# Substitutions in a minibinder against a bacterial AAA+ ATPase domain

The target was a bacterial AAA+ ATPase domain-containing protein, possibly a single domain of it.

Target sequence: MINRAIFQNLKNDLLHSNKIIVLYGARQTGKTTLADQIISSFEGRVLKINADELKYIDVFSSRDFNKMSLLVDGQDLLFIDEAQRIPDIGINLKILQDALPELKILVTGSSFFDLAGKISEPLTGRTITYTLYPFSLTEIRAQKSIFEI

Starting binder, 89 residues in four helices: SSKEMKELIDELFDYIDEVLEMGNQELEDVAAEAIMPSIEAMRSGETNLDLLINHFRELRKRLKKPKHKKIFDKIVDVLIRMVEVKARQ

Backbone model:
């Protein structure tokens, strides 16, 4: 079951922080479930985009505010699943946030390095990050095989 | 080398034990969120420590008590050294 504290904290930050919310999680961490819960509870219009669709890739890799603004027109929340799949996503989100500061933005990624590498520099100071991992600290302590590297 | 890495892992486990003895769930979560990407970096051959250091800086902000920040700082120092040892191999 999804941790109620992380749900409440993430939702509060999404609504009130004026920052882009970034959710990392590998498969089996409940990332999709948590994101769906946030979206379902959101009071407003949500644009949920699939980063595999060419039209969304073209728009959100374009550095073209006019293209992005037409897509998000009338939306209160932009949700991008697996945002690391979009080239230049970090700079595009910066352009969008600078121009539309009221738009809420939630992005997900399944690999820390894949997504962080694309967003860290362009979005410095603009993000709040939540990370879901399948192992508690107790489980990490007990499982020496994860350190066989 | 392998001996150096084993000594670092032993040191990390000592700090993990200190965190677990404190019994603070937020500190435990923050520690796990620092450790797992560091392991990912070592397994994948990732050499960009700046991404990890930025991640550790953001994680540290979630800790309220100075004693929690202090043990967290020890953990991240060991993690950085482990990544550096692995990068030399």
């Amino acid at each position: 079951m999804i941790n109620r504290a992380i749900f409440q904290n993430l939702k509060n930050d999404l609504l009130h922080s004026n920052k882009i919310i970034v959710l990392y999680g590998a498969r089996q961490t409940g990332k999709t479930t948590l994101a769906d819960q946030i979206i379902s509870s959101f009071e407003g219009r949500v644009l949920k985009i699939n980063a595999d669709e060419l039209k969304y890739i073209d728009v959100f890799s374009s550095r073209d505010f006019n293209k992005m603004s037409l897509l998000v027109d009338g939306q209160d929340l932009l949700f991008i699943d697996e945002a690391q799949r979009i080239p230049d996503i970090g700079i595009n989100l910066k352009i969008l946030q600078d121009a539309l500061p009221e738009l809420k933005i939630l992005v997900t990624g399944s690999s820390f390095f894949d997504l962080a590498g694309k967003i860290s520099e362009p979005l410095t100071g603009r993000t709040i990050t939540y990370t879901l991992y399948p192992f508690s600290l107790t489980e990490i302590r007990a499982q020496k095989s994860i350190f066989e590297i | 080398s392998s001996k150096e890495m084993k000594e670092l892992i032993d040191e990390l486990f000592d700090y993990i034990d200190e965190v677990l003895e404190m019994g603070n769930q937020e500190l435990e979560d923050v520690a796990a969120e620092a450790i797992m990407p560091s392991i990912e970096a070592m397994r994948s051959g990732e050499t960009n420590l700046d991404l990890l250091i930025n991640h550790f800086r953001e994680l540290r902000k979630r800790l309220k008590k100075p004693k929690h920040k202090k043990i967290f700082d020890k953990i991240v120092d060991v993690l950085i050294r482990m990544v550096e040892v692995k990068a030399r191999q």

The site spanned the target's helical residues around F112 and F113, a strand and loop from T127 to S136, and the C-terminal stretch from L137 to I149. Every structure and effect described here was computed, and none was measured. Each candidate was built on and compared with the template, the best design so far. Substitutions always refer to the binder.

## 1. A32Y/E33K/E46Q

On binder helix 2, A32 grazed the target's F135, L137 and I140, while E33 lay against its T131. E46, in a loop, rested on the target's F113. The model judged this candidate less likely to bind and could not place it reliably. Crowding by tyrosine or the charge changes might have been responsible, but their effects could not be separated.

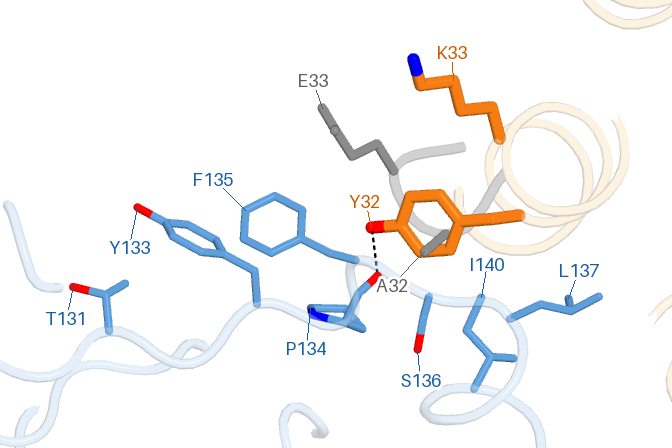
A32Y and E33K near target T131, F135, L137 and I140, with old side chains gray, new ones orange and target residues blue. In every panel, a dashed line is a polar contact in that particular model; the text follows the consensus of the predictions, so the two can differ.

## 2. M36Q

M36, midway along helix 2, packed against the target's Y133, F135 and I140. Predicted binding was essentially unchanged. Glutamine kept those neighbors and added a hydrogen bond to the F135 backbone, perhaps offsetting the cost of a more polar side chain. The starting design remained the template.

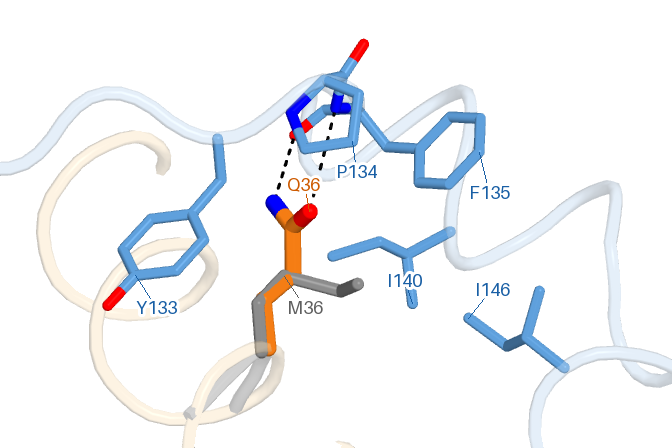
M36Q beside target Y133, F135 and I140.

## 3. A41M

A41, on helix 2, touched the target's F113. With methionine, the candidate was about as likely to bind, by the model. M41 met the same ring while binder L52 lost contact with it, so one contact may have been traded for another. It was not kept.

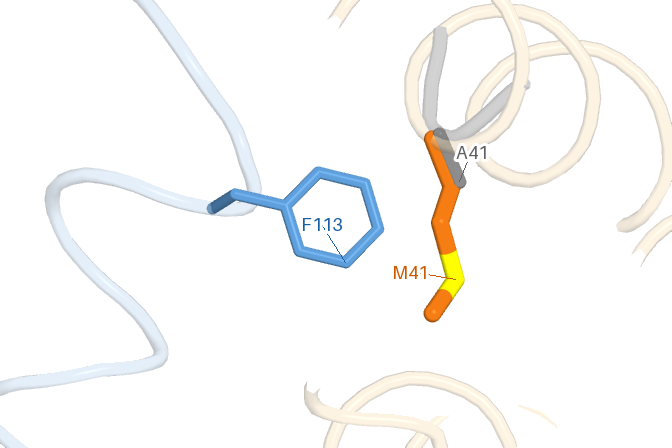
A41M beside target F113.

## 4. L20V/I35E/L52Y

Binder L20 (helix 1) lay against the target's L137 and R141, I35 (helix 2) against its I140 and F147, and L52 (helix 3) against its F113. Binding became far less likely in the model, which found no dependable arrangement for the complex. Putting a carboxylate against the nonpolar I140 and F147 was a plausible cause, though the other substitutions may have contributed.

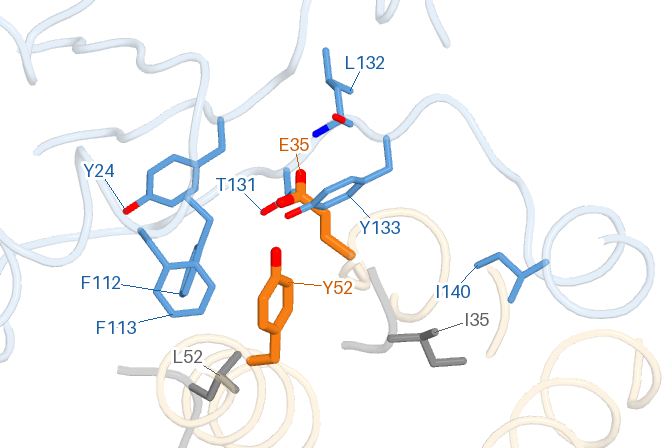
I35E and L52Y overlaid on the template's pose, near target F112, F113 and I140.

## 5. A31I

A31, early in helix 2, contacted the target's L137. Isoleucine made no appreciable difference to the predicted chance of binding. It reached the same leucine and no further partner, suggesting spare room with little to gain from filling it. The template kept alanine.

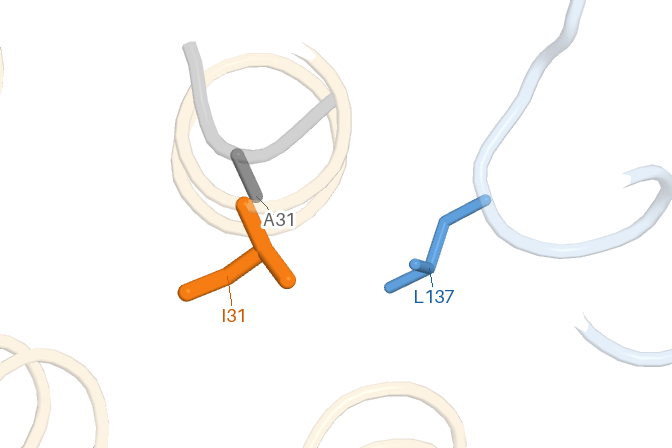
A31I beside target L137.

## 6. E33N/P37L

On helix 2, E33 lay against the target's T131, and P37 against its F112 and Y133. By the model, this candidate was more likely to bind, and it became the template. N33 touched both T131 and Y133 of the target, while L37 packed on F112 and F113. Leucine offers aromatic rings a larger nonpolar surface and restores the helical backbone NH that proline lacks. Either could have helped, as could removing the charge at position 33.

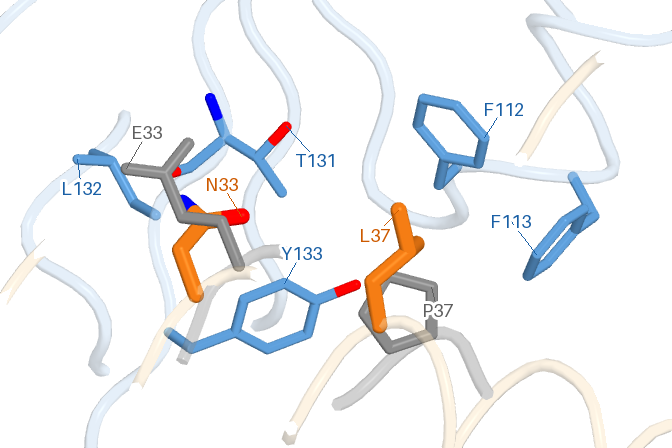
P37L and E33N beside target F112, F113, T131 and Y133.

## 7. I16F/L51E

I16, on helix 1, packed against the target's L137 and R141. L51, on helix 3, covered its F113, A116 and G117. The pair left the design far less likely to bind, by the model, and its position on the target became uncertain. The ring may have been too bulky, or the glutamate poorly suited to a nonpolar patch.

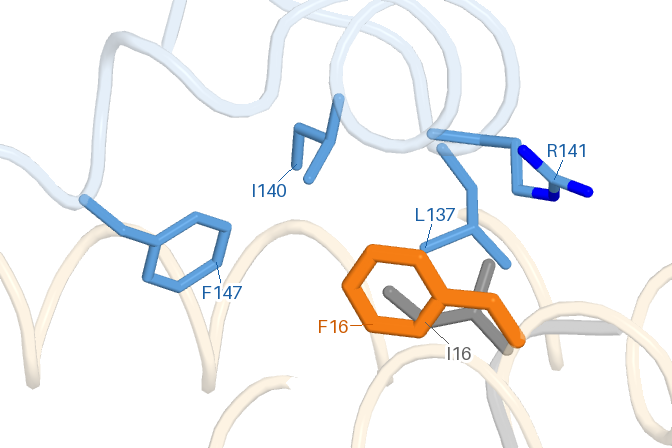
I16F overlaid on the template's pose, near target L137, I140, R141 and F147.

## 8. D29I/E40Q

On helix 2, D29 had no consistent target partner, whereas E40 hydrogen-bonded to the target's F112 backbone and lay against F113. The predicted likelihood of binding fell. I29 also found no lasting partner, and Q40 only brushed the target's S111 and F112. Losing the hydrogen bond was the likelier cause, since an amide is a weaker acceptor than a carboxylate, but D29I could not be excluded.

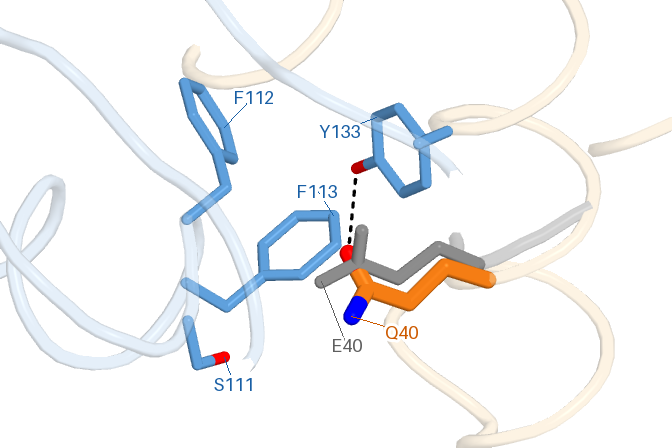
E40Q near target S111, F112, F113 and Y133.

## 9. M36F

M36 still sat against the target's Y133, F135 and I140. The model rated phenylalanine here about equally likely to bind. The ring packed on Y133 and P134, leaving F135 and I140, and binder A32 gained contact with Y133. The packing seemed to have shifted without improving, so methionine stayed.

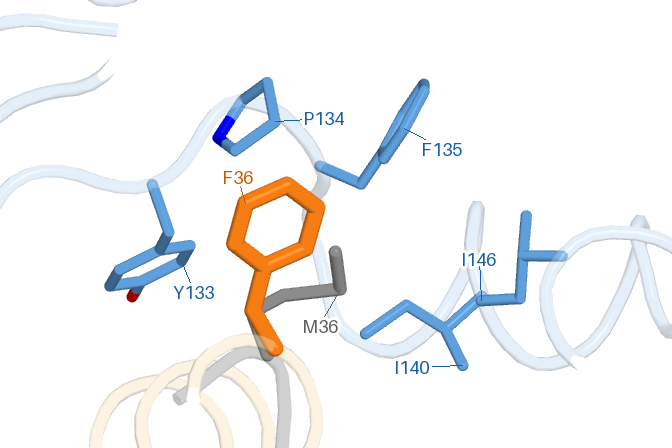
M36F beside target Y133, P134, F135 and I140.

## 10. L20M

L20, on helix 1, contacted the target's L137 and R141. Predicted binding held level. Methionine preserved both contacts and also reached the target's T138, suggesting that a similarly sized nonpolar side chain served equally well. It was not carried forward.

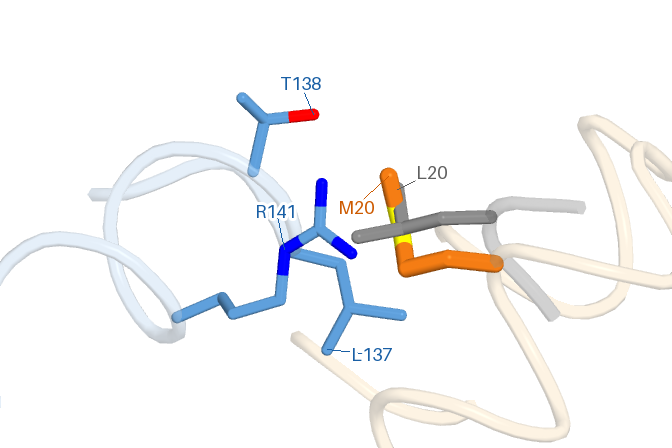
L20M beside target L137, T138 and R141.

## 11. D29F/M36F/L52E

Binder D29 had no regular partner, M36 packed on the target's Y133, F135 and I140, and L52 touched its F113. This combination was less likely to bind, by the model. Yet F29 reached the target's I6 and Y133, F36 added P134 to methionine's partners, and E52 stayed on F113. Because M36F alone had been neutral, suspicion fell on the other substitutions, particularly the charge placed against F113.

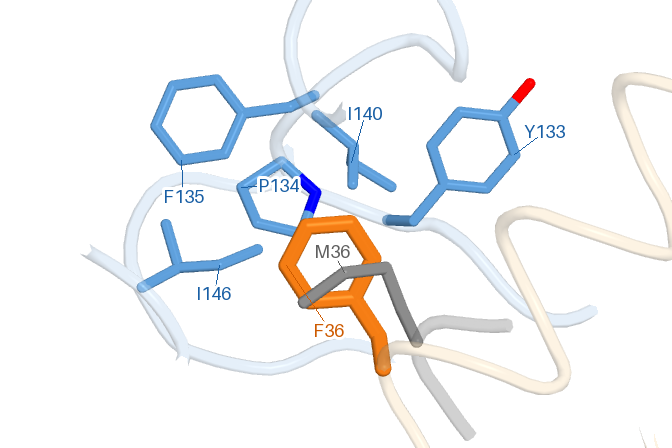
M36F among target Y133, P134, F135 and I140.

## 12. L12I/A41M/V85A

L12 (helix 1) packed on the target's F147 and A41 (helix 2) on its F113, while V85 (helix 4) had no persistent target contact. The model found binding more likely, and all three substitutions entered the template. The new residues had the same partners as the old. Elsewhere, binder N33 hydrogen-bonded to the target's T131, H55 packed against T131, and E58 bonded to the T129 backbone. The binder may have settled closer to that strand, but no single substitution could be credited.

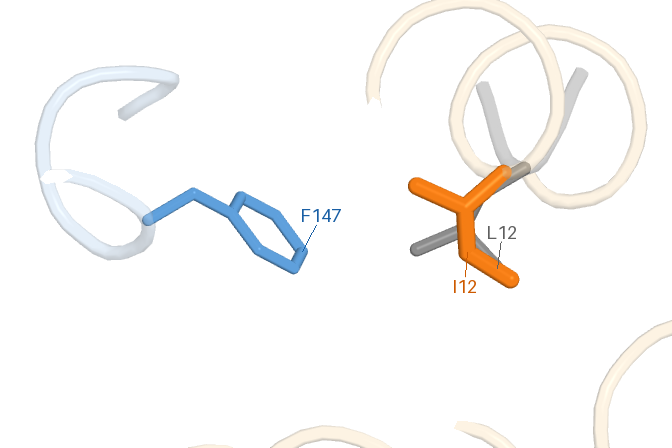
L12I beside target F147.

## 13. I12V

I12, on helix 1, rested against the target's F147. Shortening it left the candidate about as likely to bind, by the model. Valine only grazed the ring, so close packing from this position appeared dispensable, perhaps because other binder residues also surrounded F147. Isoleucine was retained.

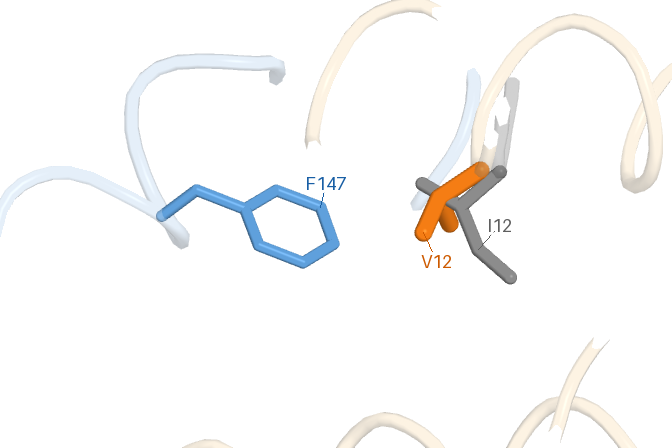
I12V beside target F147.

## 14. M41A/R43Y

On helix 2, M41 touched the target's F113, while R43 hydrogen-bonded to its I146 backbone and packed on I149. Binding was predicted to be less likely. A41 still met F113 and Y43 still met I149, but the I146 bond disappeared, as did binder N33's bond to the target's T131. Arginine's long, flexible hydrogen-bond donor probably suited the backbone carbonyl better, although the return to alanine may also have mattered.

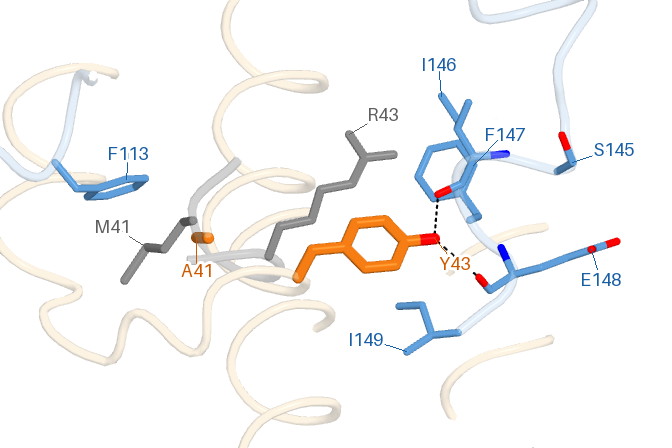
R43Y and M41A near target F113, I146 and I149.

## 15. M36Q

In the current template, M36 packed against the target's Y133, F135, I140 and I146. Glutamine made the design more likely to bind, by the model, and was adopted. Q36 gave up I146, kept the other partners and hydrogen-bonded to the F135 backbone, while binder A32 gained contact with the target's S136. The same bond had brought no benefit in candidate 2. The intervening substitutions may have made it more useful, though the contacts did not show how.

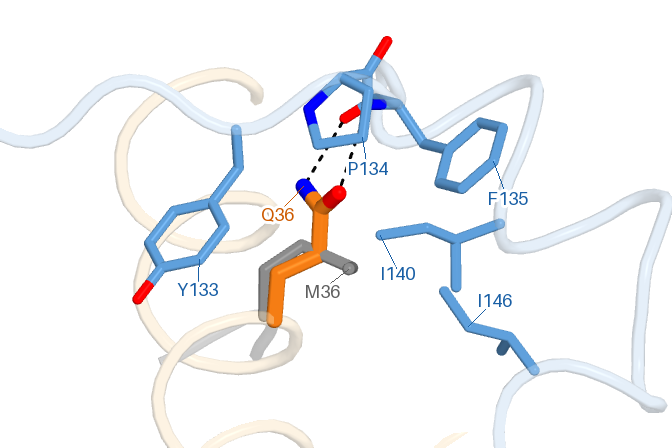
M36Q among target Y133, F135, I140 and I146.

## 16. E28D/N54E

E28 (helix 2) lay against the target's L137, and N54 (helix 3) skimmed its S120. The modelled chance of binding hardly moved. D28 and E54 reproduced those contacts, consistent with tolerant positions at the rim of the interface. Neither was kept.

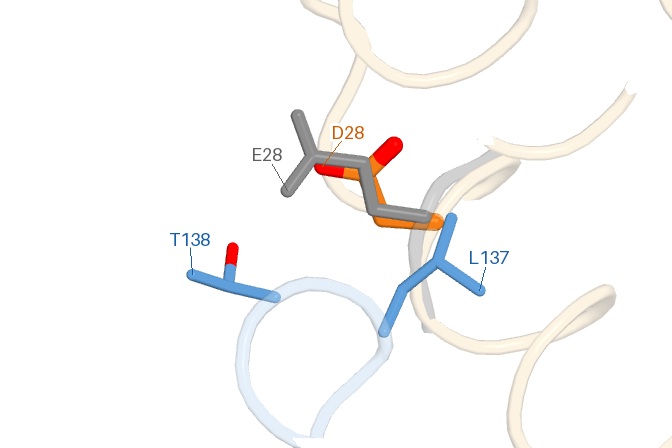
E28D beside target L137 and T138.

## 17. E40W

E40, on helix 2, now hydrogen-bonded to the target's Y24, Y133 and F112 backbone, and packed against Y24, F112 and F113. With tryptophan, the candidate was far less likely to bind, by the model. W40 retained only the F113 contact, and binder N33 and H55 lost contacts with the target's strand. The bulky indole could not accept those hydrogen bonds and probably disturbed the surrounding fit. Together with candidate 8, this pointed to a preference for the carboxylate.

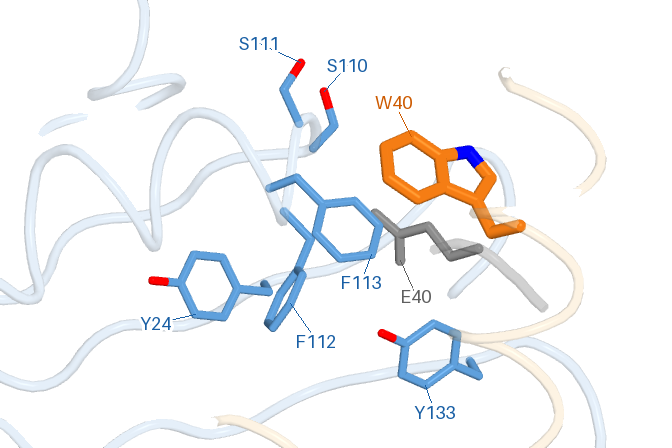
E40W near target Y24, F112, F113 and Y133.

## The resulting design

Candidate 15 was the best overall, carrying L12I/E33N/M36Q/P37L/A41M/V85A. By the model, it was far more likely to bind than the starting design, and its interface was predicted with confidence.

Final binder sequence: SSKEMKELIDEIFDYIDEVLEMGNQELEDVAANAIQLSIEMMRSGETNLDLLINHFRELRKRLKKPKHKKIFDKIVDVLIRMVEAKARQ

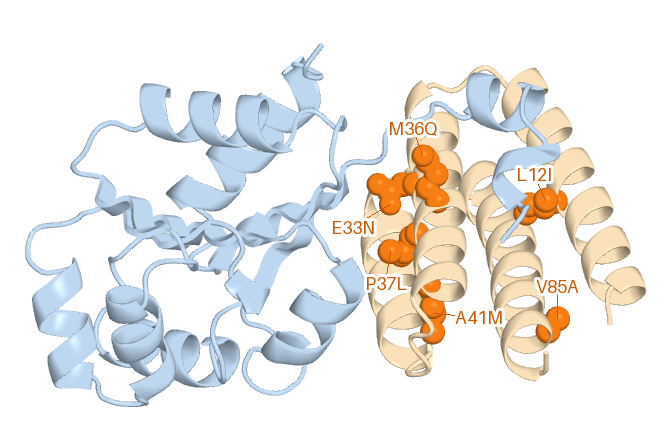
The final complex, with the target pale blue, the binder pale orange and side chains that differ from the start as orange spheres.

## What the predictions favor

The predictions favored nonpolar cover for two target patches. Binder L37, M41, L51 and L52 gathered around the target's F113. Binder F13, I16, L20, I35 and I39 covered the surface formed by its L137, I140, R141 and F147, with binder D17 salt-bridged to R141, although F13, D17 and I39 were never varied.

Helix 2 also supplied polar partners. The clearest evidence favored glutamate at binder position 40, bonding to the target's Y24, Y133 and F112 backbone. Glutamine at 36 bonded to the target's F135 backbone, but helped only in the later template. Asparagine at 33, facing target T131, and arginine at 43, facing the target's I146 backbone, had support only from combined substitutions.

Binder positions 12, 20, 28, 31 and 54 tolerated modest changes, and extra contacts alone did not reliably improve predicted binding. The predictions argued against tryptophan at 40 and, less directly, against glutamine at 40, tyrosine at 43, aromatic bulk at 16 or 32, and glutamate at the nonpolar positions 35, 51 and 52.